# A nanobody on a helical face of PhoU: changes at positions 29 to 107

The surface covered here is a face built from helices, where a nonpolar strip of methionine, valine and alanine side chains runs between clusters of aspartate and glutamate. It belongs to PhoU, the phosphate-specific transport system accessory protein, from Sphingomonadaceae. PhoU proteins help bacteria regulate phosphate uptake. The binder is a nanobody, a single antibody domain that reaches its target mainly through three loops, CDR1 to CDR3.

Every structure and every outcome below is computed by a prediction model; no assay has measured any of them.

Target sequence: MNGDAKHTVTAFDDELEALRANILELGWRTSLAMTDAISALENRDQALARQVVTADRETDRLAAEVEAAAVNIIARRAPMADDLRVLVSAIKIAALLERTADYAKNIARRVPSITAKFPKKLRMVIGEMNDAAQAMLSDVVKAYAEADVALANEVCVRDDAVDDMHEALTAMLIEFMIESPDQISQAAHLLFVSKHLERIGDQATNIAEMVSYMATGEQPRIRDTGPDRLAA

Starting nanobody: QVQLVESGGGLVQAGGTLKLSCAASGSIAGISLLAWYRQAPGKQRELVASIILDEVINYADSVKGRFTISKDNAENTLYLRMNSLKPEDTAVYYCKAYRRLGGRGPLYWGQGTQVTVSS

Computed backbone of the complex, before any changes:
Amino acid sequence: MNGDAKHTVTAFDDELEALRANILELGWRTSLAMTDAISALENRDQALARQVVTADRETDRLAAEVEAAAVNIIARRAPMADDLRVLVSAIKIAALLERTADYAKNIARRVPSITAKFPKKLRMVIGEMNDAAQAMLSDVVKAYAEADVALANEVCVRDDAVDDMHEALTAMLIEFMIESPDQISQAAHLLFVSKHLERIGDQATNIAEMVSYMATGEQPRIRDTGPDRLAA
Amino acid sequence: QVQLVESGGGLVQAGGTLKLSCAASGSIAGISLLAWYRQAPGKQRELVASIILDEVINYADSVKGRFTISKDNAENTLYLRMNSLKPEDTAVYYCKAYRRLGGRGPLYWGQGTQVTVSS
């Protein structure tokens, strides 16, 4: 057996590449759902919100296909340790992307409850949270595609910004409820939107941990948001 | 790449005042989030104050009414004015910046400055 050709079965390499392609597609579908959900929320666009909710069926199907394909490869090929880590990581990453898309769908489901244009400062922070969460998602999917552990670690560091914005937005929404009691219902829905965006940031860090596991074999670490944890 | 350097810490009597500075090596215009954190010995780090998009200021409950966060874009400096200091304010204070660059924003931390409030 040649060292360069130890596992040169083209069908196996093609199966791994198809799995990667499907995970990349899950990534861009999830990102589109996030963009459309926040646009629908800001513009009170119920038709776009329904499109986000409907499109989630295809995202769910694709995630299930990735998981089934990875399991099938494991069962048929008894892969070696490195390839097994890739396949296990693919299963977990697909599930995390599907959950991320579910949070975007849940944002879209709140659009009918936003009955008036909410204040500019609230829109600015929600938009910035979404932009930050989308950048984390885009970078972690890129880190997966390139096995880039350094980029994955950078994504974990950036989750703190999403958390900080969630904390600030929570305080703003409580003050808004006090100042505008007639809008308490939509303010409560916006608080859930903020929580969903924070959860999306959490999922991106979980994906980043799986990228590190896939590339290095080291188990994911427990997250903490301080500078000492960020230096690790 | 932006470097953040805190200064202005030191020893102060309870009831006293300090002003912390966080000098940035580059422009802080367009930074989405600027914040002060602190960590007391044996405790977890906590948010003290933040400015988001130049418009949204938030304070931890423990410092409301005593601390003021501000910034100077011309000097590229974030400030924390601390009045009525208490021994429980003793901590290492860190500044933090999240910069959105091309829609993807790196996060920066300073090295920290020690504040000690004696009773």

Residues are numbered sequentially along each chain as shown. In the starting model, the binder's Ile52, Leu53 and Val56 in CDR2 lie along the target's Met124, Val125, Met165 and Met172. In CDR3, Lys96, Arg100 and Arg104 pair with the target's Asp164, Glu128 and Asp139, while Tyr98 sits among Ala132, Ala161 and Met165. Each mutant is compared with the parent sequence, meaning the best design so far.

## Glu55→Gly, Asn58→Lys, Lys96→Asn

Two changes fall in CDR2 and one at the start of CDR3. In the parent sequence, Glu55 rests against the target's Met124 and Asn58 against Ala168. Lys96 lies on Asp160 and forms a salt bridge with Asp164.

The predicted effect is strongly negative, and the parent sequence stays. The model settles on no reliable placement for this mutant, so its new contacts can't be read. One likely contributor is the loss of positive charge at 96, since neutral asparagine can't form a salt bridge with Asp164. The three changes are not separated.

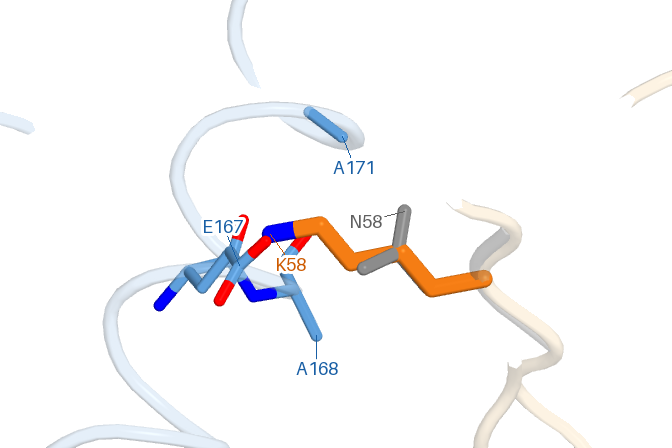
Close-up of Asn58→Lys laid onto the parent's pose, with the old side chain in gray, the new one in orange and the target's Glu167, Ala168 and Ala171 in blue. Throughout, dashed lines are the polar contacts of just the one model drawn; the text counts only contacts that most of the models share.

## Leu33→Thr, Lys96→Tyr, Gly103→Met

Leu33, in CDR1, lies against the target's Asp164, the same residue that pairs with Lys96. Gly103, in CDR3, only grazes Asp131 and Ala135. This mutant gives 96 an aromatic ring, 33 a small polar side chain and 103 a long nonpolar one.

Predicted affinity falls, clearly though not drastically, and nothing is carried forward. Again the binder has no dependable position in the model. Tyrosine, like asparagine, lacks the charge that lysine offers Asp164, which may be part of the cost, but the other two changes could share it.

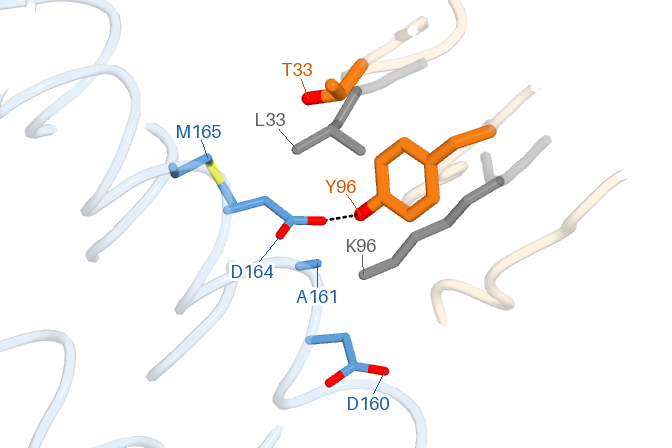
Close-up of Leu33→Thr and Lys96→Tyr, with the target's Asp160, Ala161, Asp164 and Met165.

## Ile52→Arg, Asn58→Gly, Leu107→Arg

Ile52, in CDR2, packs against the target's Met165, and its neighbor Asn58 touches Ala168. Leu107, near the end of CDR3, covers Val157 and Arg158. Two nonpolar side chains become arginine, and asparagine loses its side chain altogether.

This is a much poorer predicted binder, so the parent sequence is unchanged. No trustworthy interface emerges to compare. Arg107 would bring a positive charge near the target's own Arg158, a plausible source of repulsion, although the share owed to each change is unknown.

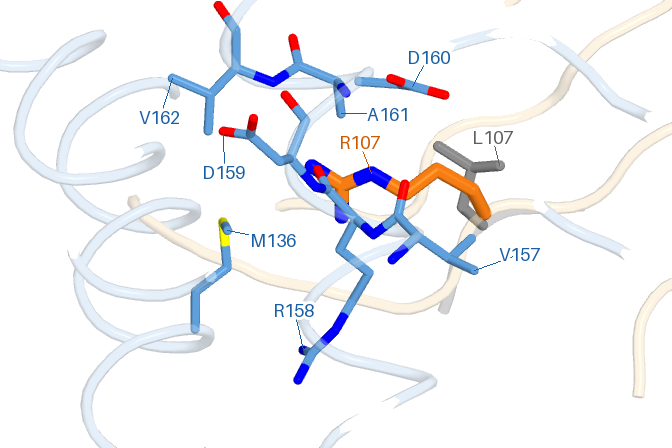
Close-up of Leu107→Arg laid onto the parent's pose, with the target's Met136, Val157, Arg158, Asp159, Asp160, Ala161 and Val162.

## Val56→Ile, Arg99→Ile, Leu101→Val

Val56, in CDR2, packs on the target's Val125 and Met172. Arg99 and Leu101 are CDR3 residues with no lasting contact to the target. The change at 56 is a small enlargement of a nonpolar side chain; the one at 99 removes a positive charge.

Predicted affinity rises, and all three changes enter the parent sequence. Ile56 keeps both old contacts and adds Lys121 and Met124, while positions 99 and 101 still touch nothing steadily. The extra nonpolar bulk at 56 probably helps, but the other two changes may contribute in ways the contacts don't show.

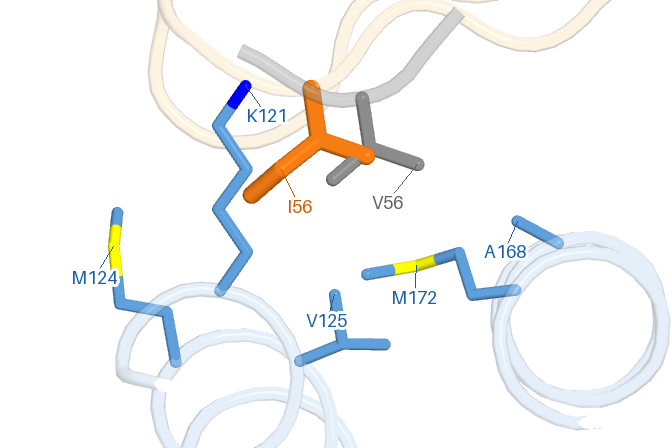
Close-up of Val56→Ile, with the target's Lys121, Met124, Val125, Ala168 and Met172.

## Gly105→Ser

Gly105 lies late in CDR3 and just brushes the target's Arg158. Serine adds a small polar side chain there.

The change is predicted to be harmful, and glycine is retained. Ser105 has no steady contact with the target. Losing so faint a touch hardly accounts for the result; perhaps even a small side chain is unwelcome here.

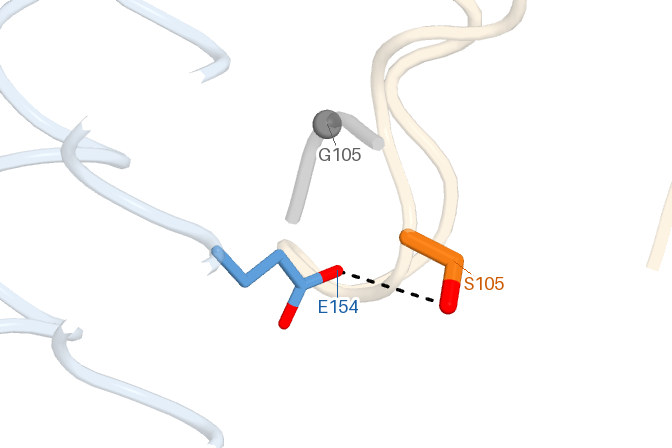
Close-up of Gly105→Ser, the parent binder laid onto the mutant's pose, with the target's Glu154.

## Ala29→Ser

Ala29 is in CDR1, away from the target, with no steady contact. The change adds a single hydroxyl group.

The predicted effect is negative, so alanine remains in the parent sequence. Ser29 doesn't touch the target either, and the contacts offer no explanation.

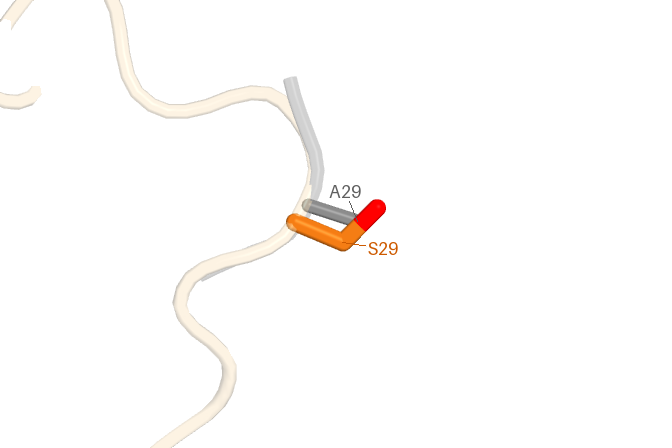
Close-up of Ala29→Ser, where no target residue is near enough to be drawn.

## Tyr98→Trp

Tyr98 sits in the middle of the CDR3 contact, against the target's Ala132, Ala161 and Met165. Tryptophan is also aromatic, but larger.

Predicted affinity falls sharply; tyrosine stays. The model no longer finds a reliable pose. Since aromatic character is preserved, the likeliest problem is size, with the bulkier ring system fitting poorly among these residues.

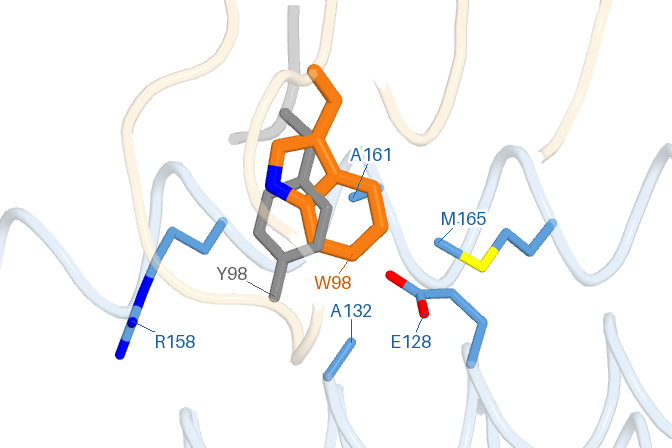
Close-up of Tyr98→Trp, with the target's Glu128, Ala132, Arg158, Ala161 and Met165.

## Pro106→Tyr

Pro106 is next to Gly105 near the end of CDR3, where it skims the target's Glu154 and Arg158. The change replaces a compact ring with a large aromatic side chain.

This mutant is a far better predicted binder, and Tyr106 joins the parent sequence. Surprisingly, Tyr106 itself only grazes Arg158. The clearer gains are nearby: Ile52 now also packs on Val125, and the backbone of Gly105 hydrogen-bonds to Arg158. Arg104, less favorably, comes close to Arg158, which has the same charge. These shifts may explain part of the gain, but not obviously its size.

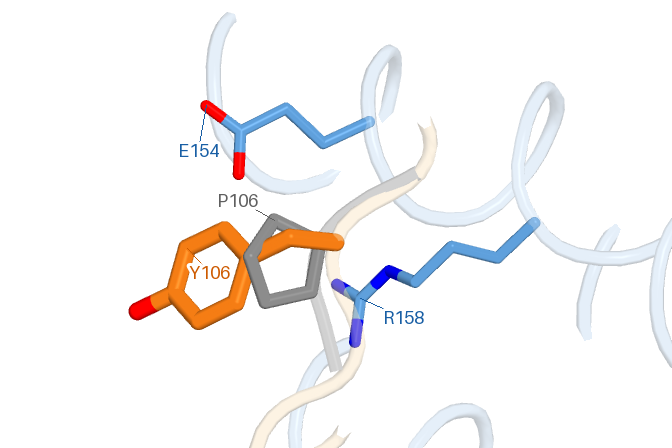
Close-up of Pro106→Tyr, with the target's Glu154 and Arg158.

## Ile56→Glu, Lys96→Asn, Arg104→His

In the updated parent sequence, Ile56 covers the target's Lys121, Met124, Val125 and Met172, and Lys96 pairs with Asp164. Arg104 packs on Asp139 and forms salt bridges with both Asp139 and Glu154, despite its closeness to Arg158.

The combination is predicted to be very harmful, and none of it is kept. The binder's placement becomes unreliable. Glutamate puts a charge on a largely nonpolar patch, while the changes at 96 and 104 weaken positive charge facing acids. Any of these could matter, and the mutant can't rank them.

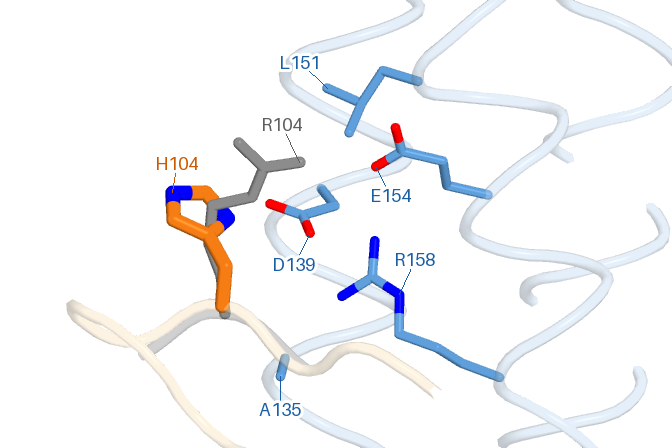
Close-up of Arg104→His laid onto the parent's pose, with the target's Ala135, Asp139, Leu151, Glu154 and Arg158.

## Ile52→Ala

Ile52 now packs on both Val125 and Met165 of the target. Alanine is still nonpolar but much smaller.

The predicted effect is strongly negative, and isoleucine stays. No confident arrangement survives in the model. With only one change made, the loss can be assigned to position 52, probably because alanine is too short to fill the space against Val125 and Met165.

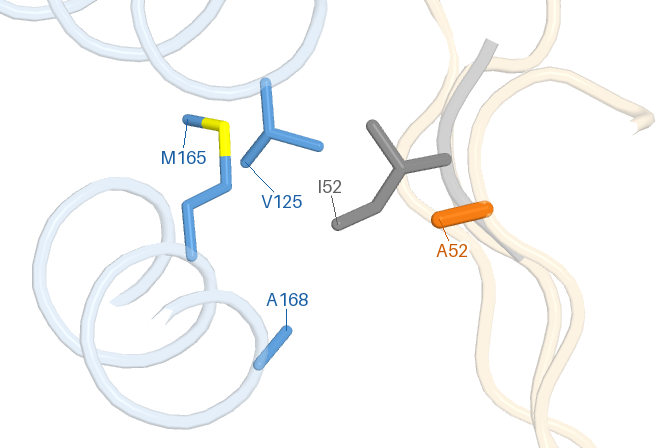
Close-up of Ile52→Ala, with the target's Val125, Met165 and Ala168.

## Ile31→Phe, Arg100→Lys, Gly105→Tyr

Ile31, in CDR1, has no steady target contact. Arg100, in CDR3, forms salt bridges with the target's Glu128 and Asp131 and packs on the latter. Gly105 contributes its backbone hydrogen bond to Arg158.

Predicted affinity drops steeply, leaving the parent sequence as it was. Yet Tyr105 gains contacts: it hydrogen-bonds to Glu128, packs on Glu128, Asp131, Ala132 and Ala135, and keeps the backbone bond to Arg158. Phe31 still touches nothing steadily. Lys100 holds Asp131 but not Glu128, Ile52 leaves Val125, Tyr98 leaves Ala132, and Arg104 loses Glu154 while nearing the like-charged Lys142. Plausibly, the large new side chain at 105 displaces better-placed neighbors, though the changes came together.

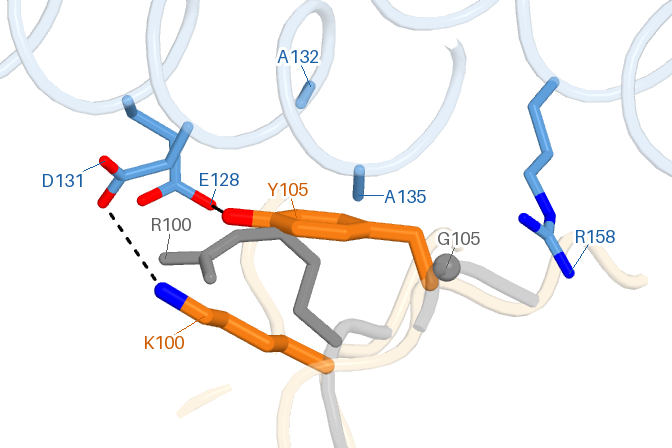
Close-up of Arg100→Lys and Gly105→Tyr, with the target's Glu128, Asp131, Ala132, Ala135 and Arg158.

## Ala29→Ser, on the updated parent sequence

The same CDR1 change returns, now alongside Ile56 and Tyr106. Ala29 still has no steady contact with the target.

It is a much poorer predicted binder, and alanine is kept. Ser29 touches nothing, but the contacts around it shift: Tyr37 no longer packs on Asp164, Ile52 leaves Val125, and Glu55 trades Met124 for Lys121, while Leu53 gains Val125. Why a distant hydroxyl should go with this rearrangement is unclear.

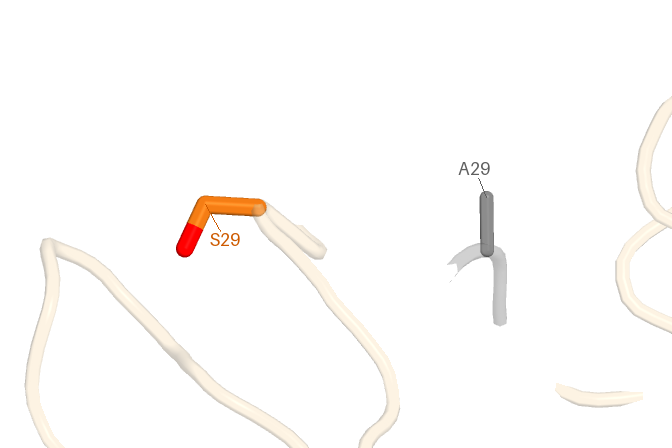
Close-up of Ala29→Ser, the parent binder laid onto the mutant's pose, with no target residue near enough to be drawn.

## Ile52→Val, Ile56→Leu, Lys96→Leu

Ile52 packs on the target's Val125 and Met165, Ile56 on Lys121, Met124, Val125 and Met172, and Lys96 pairs with Asp164. Both CDR2 changes are conservative swaps of nonpolar side chains; leucine at 96 removes a charge.

The mutant is predicted to be very harmful, so all three parent residues remain. Its pose is too uncertain to read. The lost charge opposite Asp164 is a likely factor, but the subtler CDR2 changes can't be cleared.

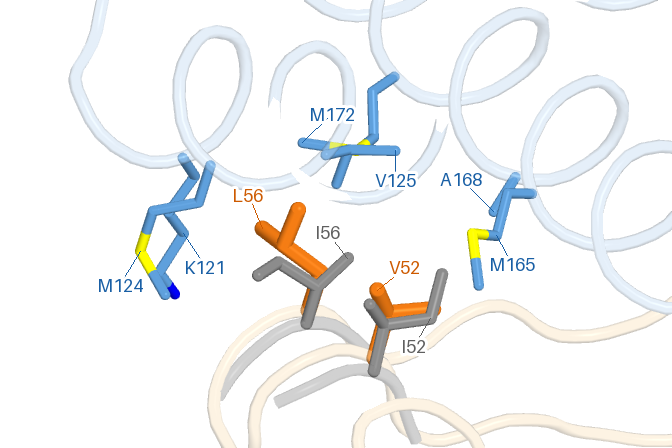
Close-up of Ile52→Val and Ile56→Leu laid onto the parent's pose, with the target's Lys121, Met124, Val125, Met165, Ala168 and Met172.

## Tyr98→Trp, on the updated parent sequence

Tyr98 keeps its place against the target's Ala132, Ala161 and Met165, and tryptophan is tried there again with Tyr106 present.

Predicted affinity again falls far, and tyrosine stays. The model has no firm placement for Trp98. The repeat agrees with the idea that this site has little room for a larger ring system.

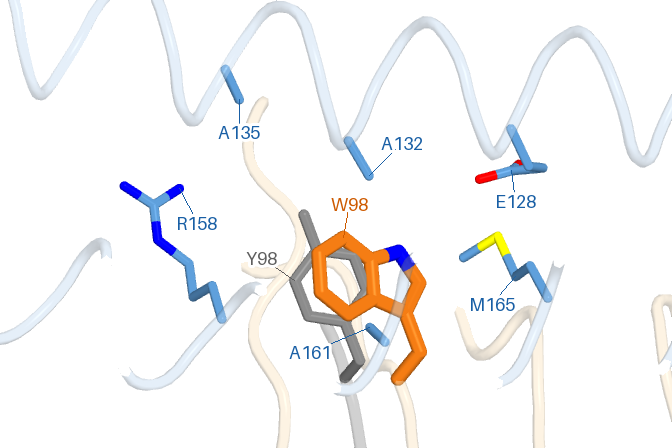
Close-up of Tyr98→Trp in the updated parent, with the target's Glu128, Ala132, Ala135, Arg158, Ala161 and Met165.

## Ser32→Ala, Leu33→Phe, Tyr98→Gln

Ser32, in CDR1, hydrogen-bonds to the target's Glu128 and packs on it. Leu33 rests on Asp164, and Tyr98 holds its central position in CDR3.

The predicted effect is strongly negative; the parent sequence is unaltered. No new contact can be assigned with confidence. Alanine can't replace the side-chain hydrogen bond of serine, and glutamine lacks an aromatic ring, so both may cost something, in unknown proportion.

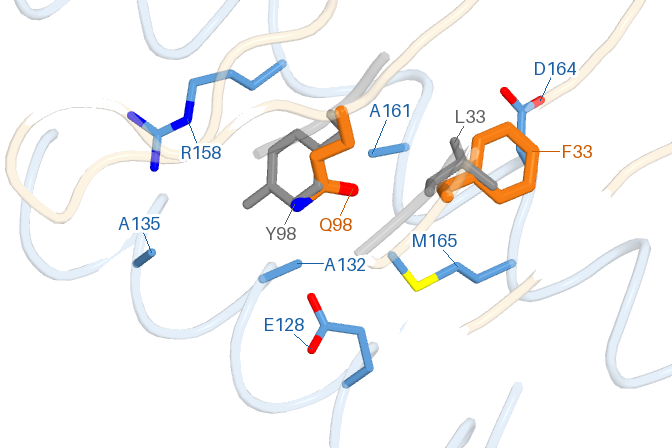
Close-up of Leu33→Phe and Tyr98→Gln, with the target's Glu128, Ala132, Ala135, Arg158, Ala161, Asp164 and Met165.

## Arg100→His

Arg100 forms salt bridges with the target's Glu128 and Asp131 and packs on Asp131. Histidine is smaller and mostly uncharged at neutral pH.

The change is predicted to be harmful, to a clear but not extreme degree, and arginine remains. His100 keeps a hydrogen bond to Glu128 and its packing on Asp131, but both salt bridges are gone. Weaker positive charge between two acids is the probable reason.

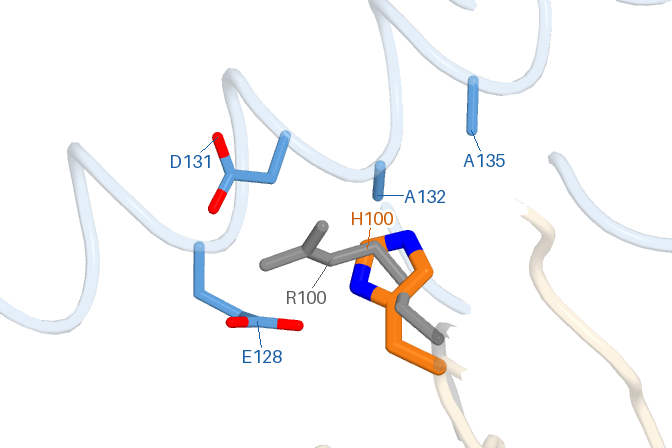
Close-up of Arg100→His, with the target's Glu128, Asp131, Ala132 and Ala135.

## The final design

The best predicted design carries Val56→Ile, Arg99→Ile, Leu101→Val and Pro106→Tyr. It is a far better predicted binder than the starting nanobody, and the model is moderately confident in its interface.

Final nanobody: QVQLVESGGGLVQAGGTLKLSCAASGSIAGISLLAWYRQAPGKQRELVASIILDEIINYADSVKGRFTISKDNAENTLYLRMNSLKPEDTAVYYCKAYIRVGGRGYLYWGQGTQVTVSS

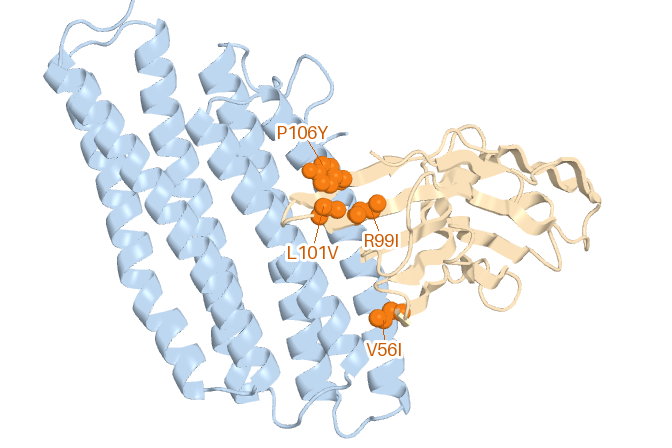
The whole final complex, with the target in pale blue, the binder in pale orange and the side chains that differ from the start as orange spheres.

## What this surface wants from a binder

The predictions favor nonpolar side chains of the right size in CDR2. Position 52 is the clearest case: isoleucine is favored over alanine by a wide margin. At 56, isoleucine covers the strip around Met124, Val125 and Met172 well, though its benefit was never tested alone.

In CDR3, they favor positive charge facing the target's acids. Arg100 between Glu128 and Asp131 has the best support, since histidine alone does worse. Lys96 opposite Asp164 and Arg104 near Asp139 and Glu154 follow the same logic, but were changed only in groups. Tyr98 should stay: tryptophan fails twice in prediction, and glutamine fails in company.

Near the end of CDR3, tyrosine at 106 is strongly favored, for reasons only partly visible, while glycine suits 105. Leu107 appears to prefer staying nonpolar beside Val157 and Arg158, on the evidence of one grouped change. Ala29 is also best left alone, although it touches nothing.

What to avoid, then, is losing positive charge opposite the acids, shrinking Ile52, or enlarging Tyr98. Mutant Tyr105 adds a caution: new contacts don't guarantee a better predicted binder when established ones are lost.